Engineer: A tyrosine on a helix, next to two acidic loop residues, marks this site on a Pelagibacterium response regulator.

The target is: MPRQYEDPTRECILVAEDEYLIALGLRQAVLDHGARPIGPFAQVDEALAVLDGRQRVDGAILDINIAGRPVFPVARRLEELGVTFVFATGYDHWTIPRGHAGVERFEKPIDPHAVVSGLLAQLRACAPRGAERERPA

The starting minibinder is: SERERKELEALIKLHEGPLKVFKKDPEKHGGEEHIRLLERYLRELERGNIKAIKKANDALFEWAKKQ

Predicted structure:
């Protein structure tokens, strides 16, 4: 049996990234930080299918351009689900819509450990009982 | 361009460490097929052929789906 919220609180982190080398590095960094990776997914529709399913997703790391498509439908779904995420994206020219301007962004060349550490810091700042979202009665 | 070349170099370097680890214990890291696909991808990155890089990348993601 997993320990209460701590063992089952091994965060499930969705990774949407279409460059395999980057995706592999992010996946390994998620594992190295004691969390569980979901994916990586090289297609927007694959990531959306997971979010529409039963897989627990506690956080996400998103490239802004995935196989030539903007990731923003995934970002919107994560917001609807209350799931924290960050952007890990190319250093060229992508403009983040105003609705996502407050999302932390990591630019390439990406340090996978910095990205994962940054995401987990946000999750753990909110995650100890939902960061006052809910109090046990 | 200079940015494109730096991006390719960064991608290659990002995998040098993991590839060395994988080769020491292939069975824990997807076996010889994973290594062959990674080596092909790294070679195509060195060559700079965009279509071949994409094909090698897709093959790695397809392999990963079977794991």
């Amino acid at each position: 049996m997993p320990r209460q919220y701590e063992d089952p609180t091994r965060e499930c982190i969705l990774v949407a990234e279409d460059e395999y080398l980057i995706a592999l590095g992010l996946r390994q960094a998620v594992l190295d930080h004691g969390a569980r990776p979901i994916g990586p997914f090289a297609q927007v529709d694959e990531a959306l299918a997971v979010l529409d399913g039963r897989q627990r997703v506690d956080g996400a790391i998103l490239d802004i351009n995935i196989a030539g498509r903007p990731v923003f439908p995934v970002a919107r779904r994560l917001e609807e689900l209350g799931v924290t995420f960050v952007f890990a994206t190319g250093y060229d020219h992508w403009t983040i819509p105003r609705g996502h301007a407050g999302v932390e962004r990591f630019e390439k060349p990406i340090d996978p450990h910095a990205v994962v550490s940054g995401l987990l810091a946000q999750l753990r700042a909110c995650a100890p009982r939902g960061a006052e979202r809910e109090r046990p009665a | 361009s200079e940015r494109e070349r730096k991006e390719l170099e960064a991608l290659i370097k990002l995998h040098e460490g993991p590839l060395k680890v994988f080769k020491k214990d292939p069975e824990k890291h997807g076996g010889e097929e994973h290594i062959r696909l990674l080596e092909r991808y790294l070679r195509e990155l060195e060559r700079g052929n965009i279509k071949a890089i994409k094909k090698a990348n897709d093959a790695l993601f397809e392999w990963a789906k079977k794991q």

Analyst: Every structure and binding effect here is computed, not measured. Swaps and numbered positions refer to the three-helix binder; three-letter residues are the target's unless stated otherwise. Each step is compared with the baseline, the best design so far.

Engineer: What does L14I/F22L/N57S do? Positions 14 and 22 touch Pro112 and Leu24, while 57 hydrogen-bonds to the Asp18 and Tyr20 backbone.

Analyst: Predicted affinity decreases. Both packing contacts go, as does position 41's hydrogen bond to Glu19. Serine only grazes the target, probably too short to replace asparagine's backbone bonds.

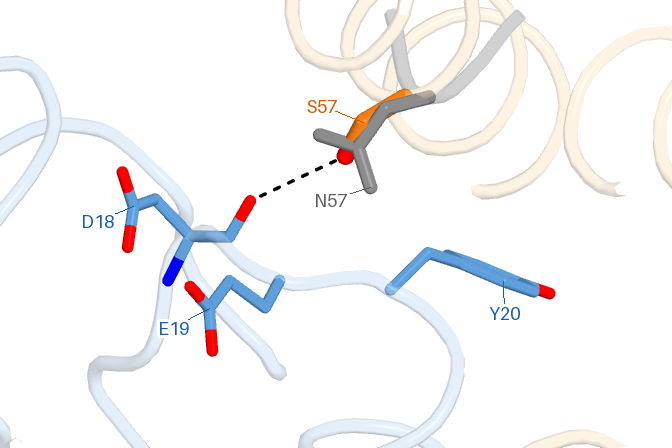
N57S near Asp18 and Tyr20, with the old side chain gray, the new orange and target residues blue. These views use one predicted model apiece and draw its polar contacts as dashes; the text follows the consensus of the predictions, so the two can differ.

Engineer: And R3Q/L38V/L60M? The arginine rests on Tyr91, both leucines on Tyr20.

Analyst: It scores below the baseline. Methionine keeps Tyr20, but valine moves to Leu21 and glutamine loses Tyr91. Thinner packing around both tyrosines may contribute.

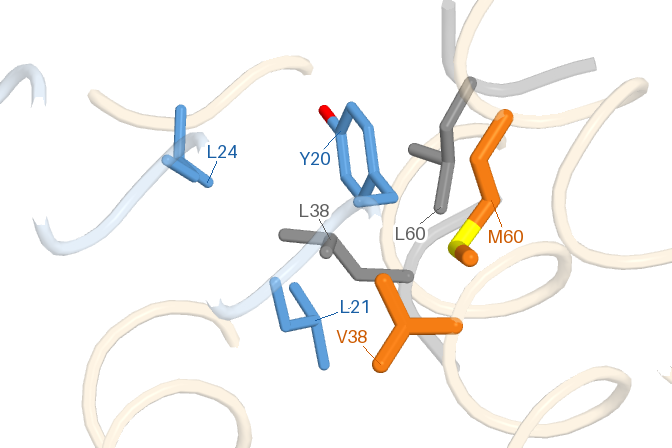
L38V/L60M beside Tyr20, Leu21 and Leu24.

Engineer: L14F/L60N/F61Y changes the contacts with Pro112 and Tyr20, plus a helix 3 phenylalanine lying across Asp18, Glu19, Tyr20, Pro40 and Ala42.

Analyst: That step scores lower. All three keep their partners, and tyrosine adds a hydrogen bond to Glu17's backbone, but positions 3 and 11 lose Tyr91 and Leu21. Polar asparagine may also cover Tyr20 poorly.

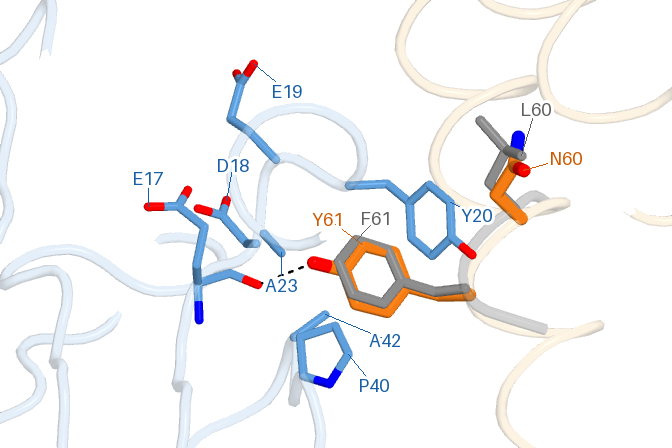
F61Y/L60N with Glu17, Tyr20 and Pro40.

Engineer: What about L38K/L45Y/F61Y? Besides that phenylalanine, it replaces helix 2 leucines touching Tyr20 and grazing Leu21.

Analyst: Predicted affinity falls. The Glu17 bond appears again, but lysine leaves Tyr20 and position 45 finds no steady partner. The added bond apparently cannot offset lost packing.

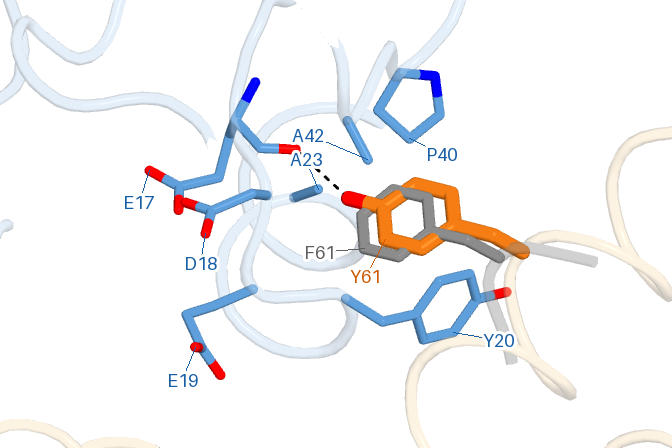
F61Y among Glu17, Tyr20 and Ala42.

Engineer: H34F/F61R replaces a histidine hydrogen-bonded to Tyr20 and the same phenylalanine.

Analyst: It scores far below the baseline, with no reliable placement. Losing a hydrogen bond and broad aromatic packing together is a plausible cause.

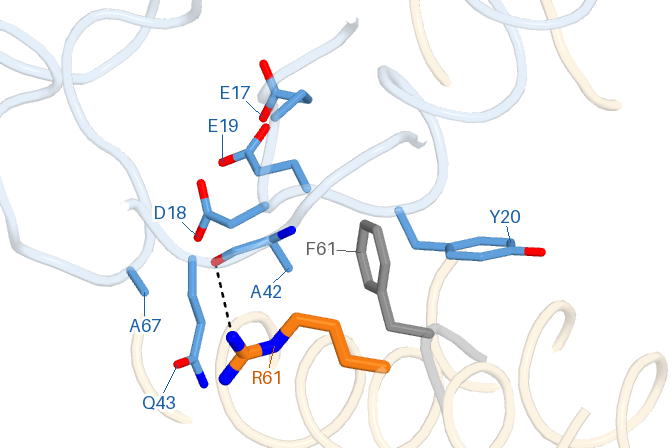
F61R near Asp18, Tyr20 and Gln43.

Engineer: How does R3V/L14Y/H34F fare? Those positions contact Tyr91, Pro112 and Tyr20, respectively.

Analyst: Predicted affinity decreases. The binding geometry is uncertain, so contacts cannot explain it, though phenylalanine lacks histidine's hydrogen-bonding nitrogens.

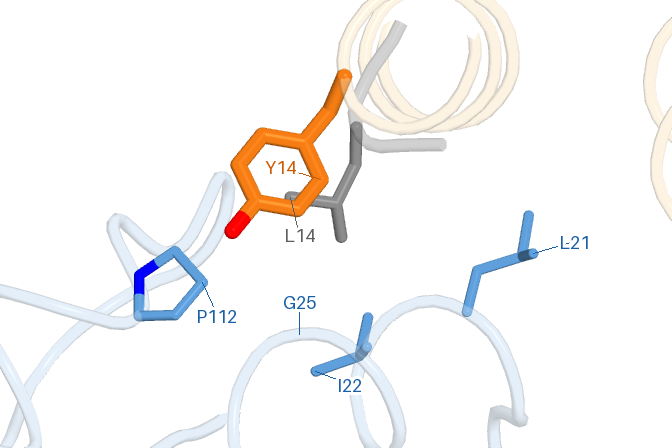
L14Y laid onto the earlier pose, near Ile22 and Pro112.

Engineer: In L11Y/K65R, the leucine sits against Leu21 and Ile22, and the lysine pairs with Glu46.

Analyst: The result is about level, so the baseline stays. Arginine preserves the salt bridge, as its charge would suggest. Tyrosine keeps only Ile22, and position 41's bond to Glu19 disappears.

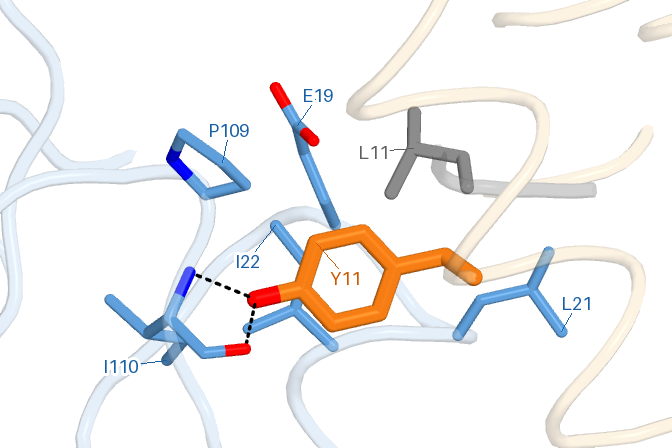
L11Y beside Leu21 and Ile22.

Engineer: And L11W/L14V/F61I? These positions cover Leu21 and Ile22, Pro112, and the patch around Tyr20.

Analyst: Predicted affinity decreases sharply, and no dependable pose emerges. Tryptophan may crowd the interface, while branched isoleucine may substitute poorly for a flat ring.

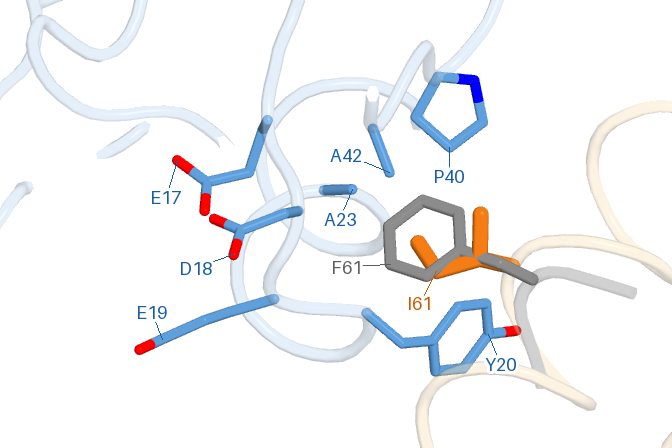
F61I with Tyr20, Pro40 and Ala42.

Engineer: E7R/L11Y/F61R revisits two of those positions and replaces a glutamate hydrogen-bonded to Tyr91.

Analyst: This scores below the baseline. Position 7 gains a salt bridge to Glu107, but 11 keeps only Ile22, 61 keeps only Ala42, and the Glu46 bridge breaks. The losses probably outweigh the new pairing.

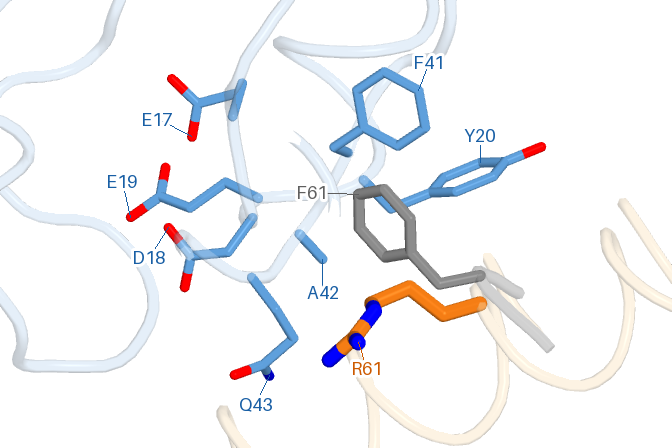
F61R near Tyr20, Phe41 and Ala42.

Engineer: What happens with L11T/H15F? Both helix 1 residues touch Leu21, and the leucine also meets Ile22.

Analyst: Predicted affinity increases, and this becomes the baseline. Threonine retains Leu21, while phenylalanine spreads over Leu21, Leu24 and Gly25, although position 41 loses its Glu19 bond. Wider nonpolar coverage may explain the gain, but neither swap is isolated.

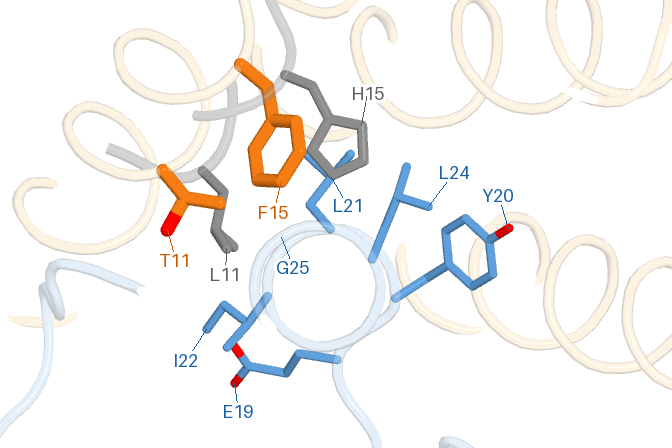
H15F/L11T against Leu21, Leu24 and Gly25.

Engineer: E4D/L14V alters residues that only brush the target, the first at Tyr91, the second at Ile110 and Pro112.

Analyst: Predicted affinity is essentially unchanged, and neither swap is kept. Both shorter residues lack steady contacts, and position 15 loses Gly25. These marginal contacts seem to contribute little.

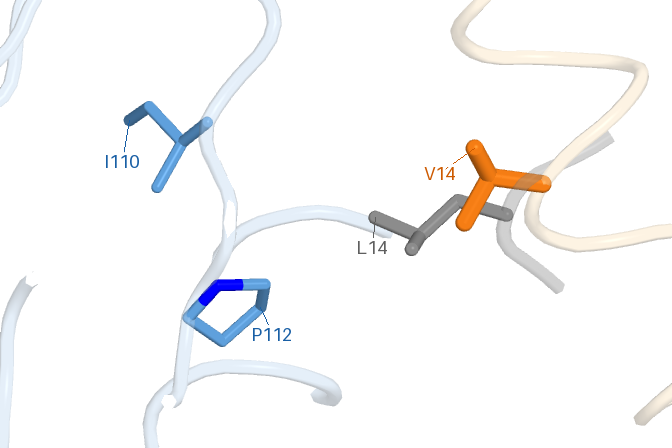
L14V near Ile110 and Pro112.

Engineer: And H34Q/F61G? The histidine bonds to Tyr20 and touches Leu24; the phenylalanine spans Asp18 through Tyr20, Ala23 and Ala42.

Analyst: It falls far below the baseline, without a trustworthy pose. Glycine has no side chain, so it presumably leaves that patch uncovered.

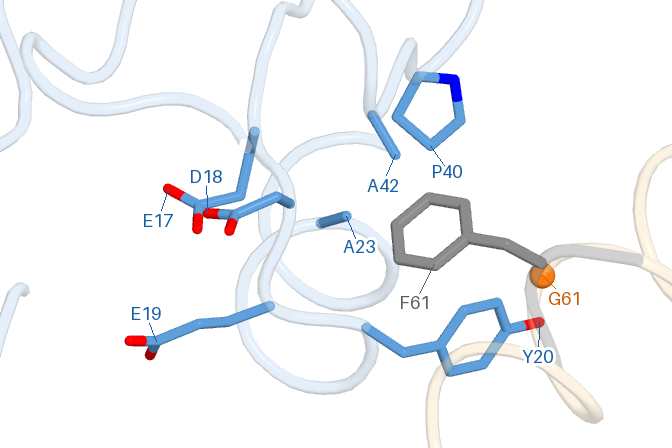
F61G laid onto the earlier pose, near Tyr20 and Ala42.

Engineer: L42T/N57K/F61G replaces that ring, a leucine on Leu21, and the asparagine bonded to the target's backbone.

Analyst: There is a large decrease in predicted affinity, and placement is unresolved. Beyond the missing ring, lysine probably cannot mimic an amide that both donates and accepts hydrogen bonds.

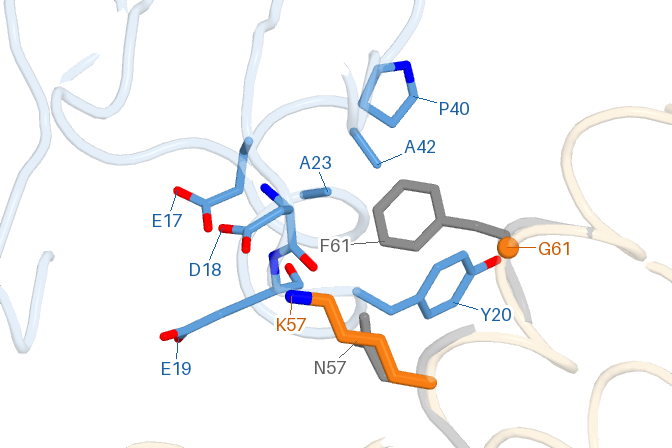
F61G/N57K laid onto the earlier pose, beside Asp18 and Tyr20.

Engineer: What about R3H/E7S, where both original residues lean on Tyr91?

Analyst: It scores about the same, leaving the baseline in place. Histidine maintains the Tyr91 contact, while serine just skims Tyr91 and Lys108. This edge appears tolerant.

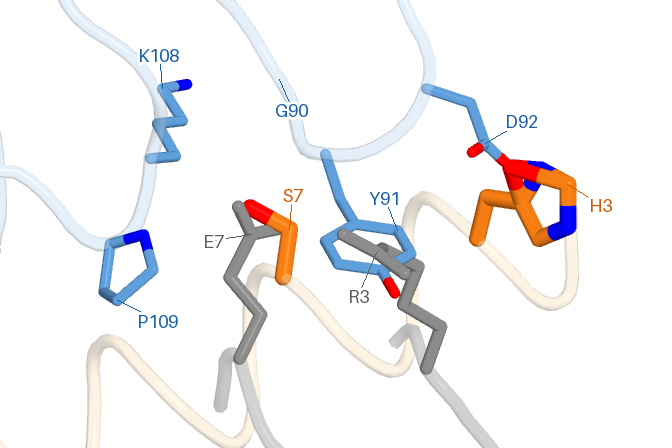
E7S/R3H around Tyr91 and Lys108.

Engineer: L14S/L45R/L60Y replaces three leucines: one grazing Ile110 and Pro112, one grazing Leu21, and one against Tyr20.

Analyst: The step scores far lower. No convincing arrangement is available to explain why, though trading three leucines for more polar residues could disturb both fold and interface.

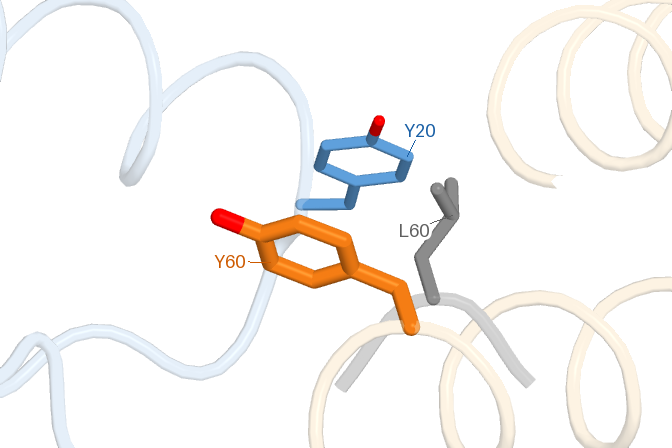
L60Y beside Tyr20.

Engineer: And R3I/Y41L/N57W? Position 3 touches Tyr91, 41 touches Tyr20 and Leu21, and 57 makes the backbone bonds.

Analyst: Predicted affinity drops steeply, leaving the pose in doubt. Bulky tryptophan may not fit where asparagine meets the backbone, but the other swaps could share the blame.

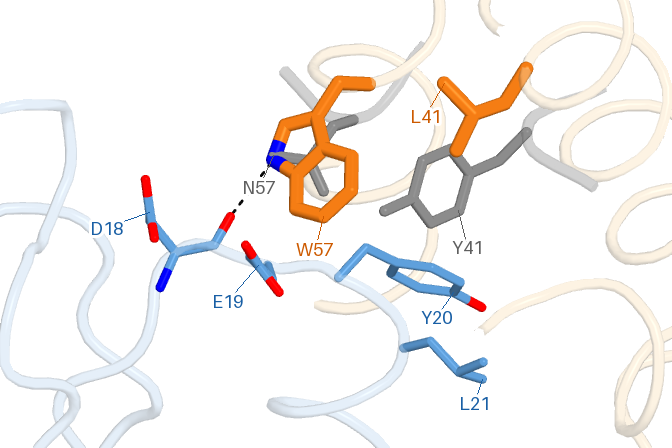
N57W/Y41L near Asp18, Tyr20 and Leu21.

Engineer: In E7R/F15N/Y41K, the glutamate touches Tyr91, the phenylalanine covers Leu21, Leu24 and Gly25, and the tyrosine meets Tyr20 and Leu21.

Analyst: It scores above the baseline and replaces it. The binder shifts: arginine forms a salt bridge with Asp92, lysine forms one with Glu19, and asparagine hydrogen-bonds to Glu19 while touching Leu21. Position 14 gains Glu19 and Ile22, and the binder's Pro18 meets Leu21 as 11 and 42 release it. Complementing the target's acids likely helps, though the swaps cannot be credited separately.

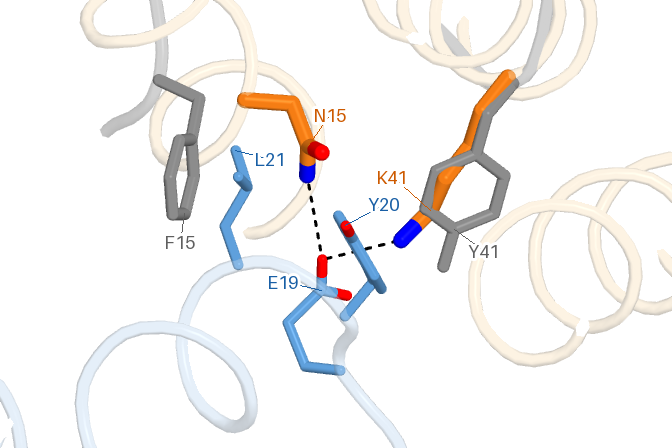
F15N/Y41K near Glu19, Tyr20 and Leu21, with the old binder laid onto the new pose.

Engineer: What does K54F/F61M do? The lysine brushes Gln43, and the phenylalanine covers Asp18 through Tyr20, Ala23, Pro40 and Ala42.

Analyst: Predicted affinity decreases. Position 54 scarcely reaches Asp18, and methionine loses Asp18 and Glu19. A flexible chain probably covers this loop less fully than a ring.

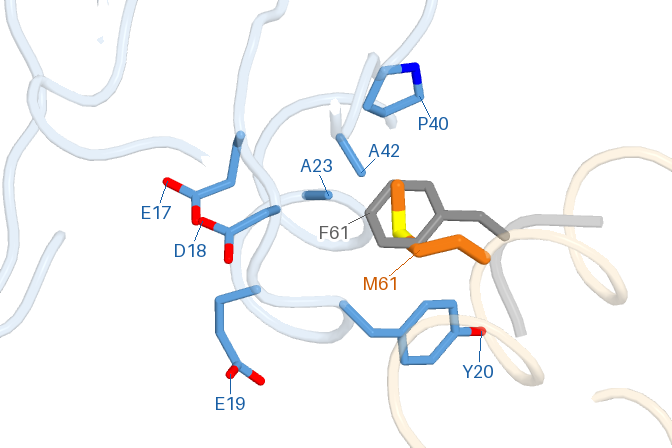
F61M among Asp18, Glu19, Tyr20 and Pro40.

Engineer: Which design comes out best?

Analyst: The one carrying E7R/L11T/H15N/Y41K, which scores far above the start and has a confidently predicted interface: SERERKRLEATIKLNEGPLKVFKKDPEKHGGEEHIRLLERKLRELERGNIKAIKKANDALFEWAKKQ

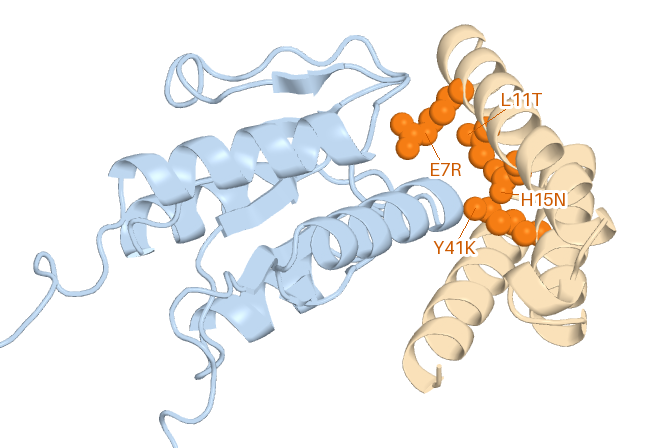
The final complex, with the target pale blue, the binder pale orange and side chains changed from the start as orange spheres.

Engineer: So what does this target want?

Analyst: The predictions favor surrounding Tyr20 with the binder's Phe61, Leu38 and Leu60 for packing, its His34 for a hydrogen bond, and its Asn57 for bonds to the Asp18 and Tyr20 backbone. Around that core, they favor positive side chains at 7, 41 and 65, facing Asp92, Glu19 and Glu46. An amide at 15 also engages Glu19, while nonpolar residues at 14 and 18 cover Ile22 and Leu21.

They argue against removing the ring at 61, resizing the amide at 57, or making 38 and 60 polar. Every step that alters the Tyr20 core scores lower, although each includes several swaps, so the evidence is strongest for preserving that group as a whole.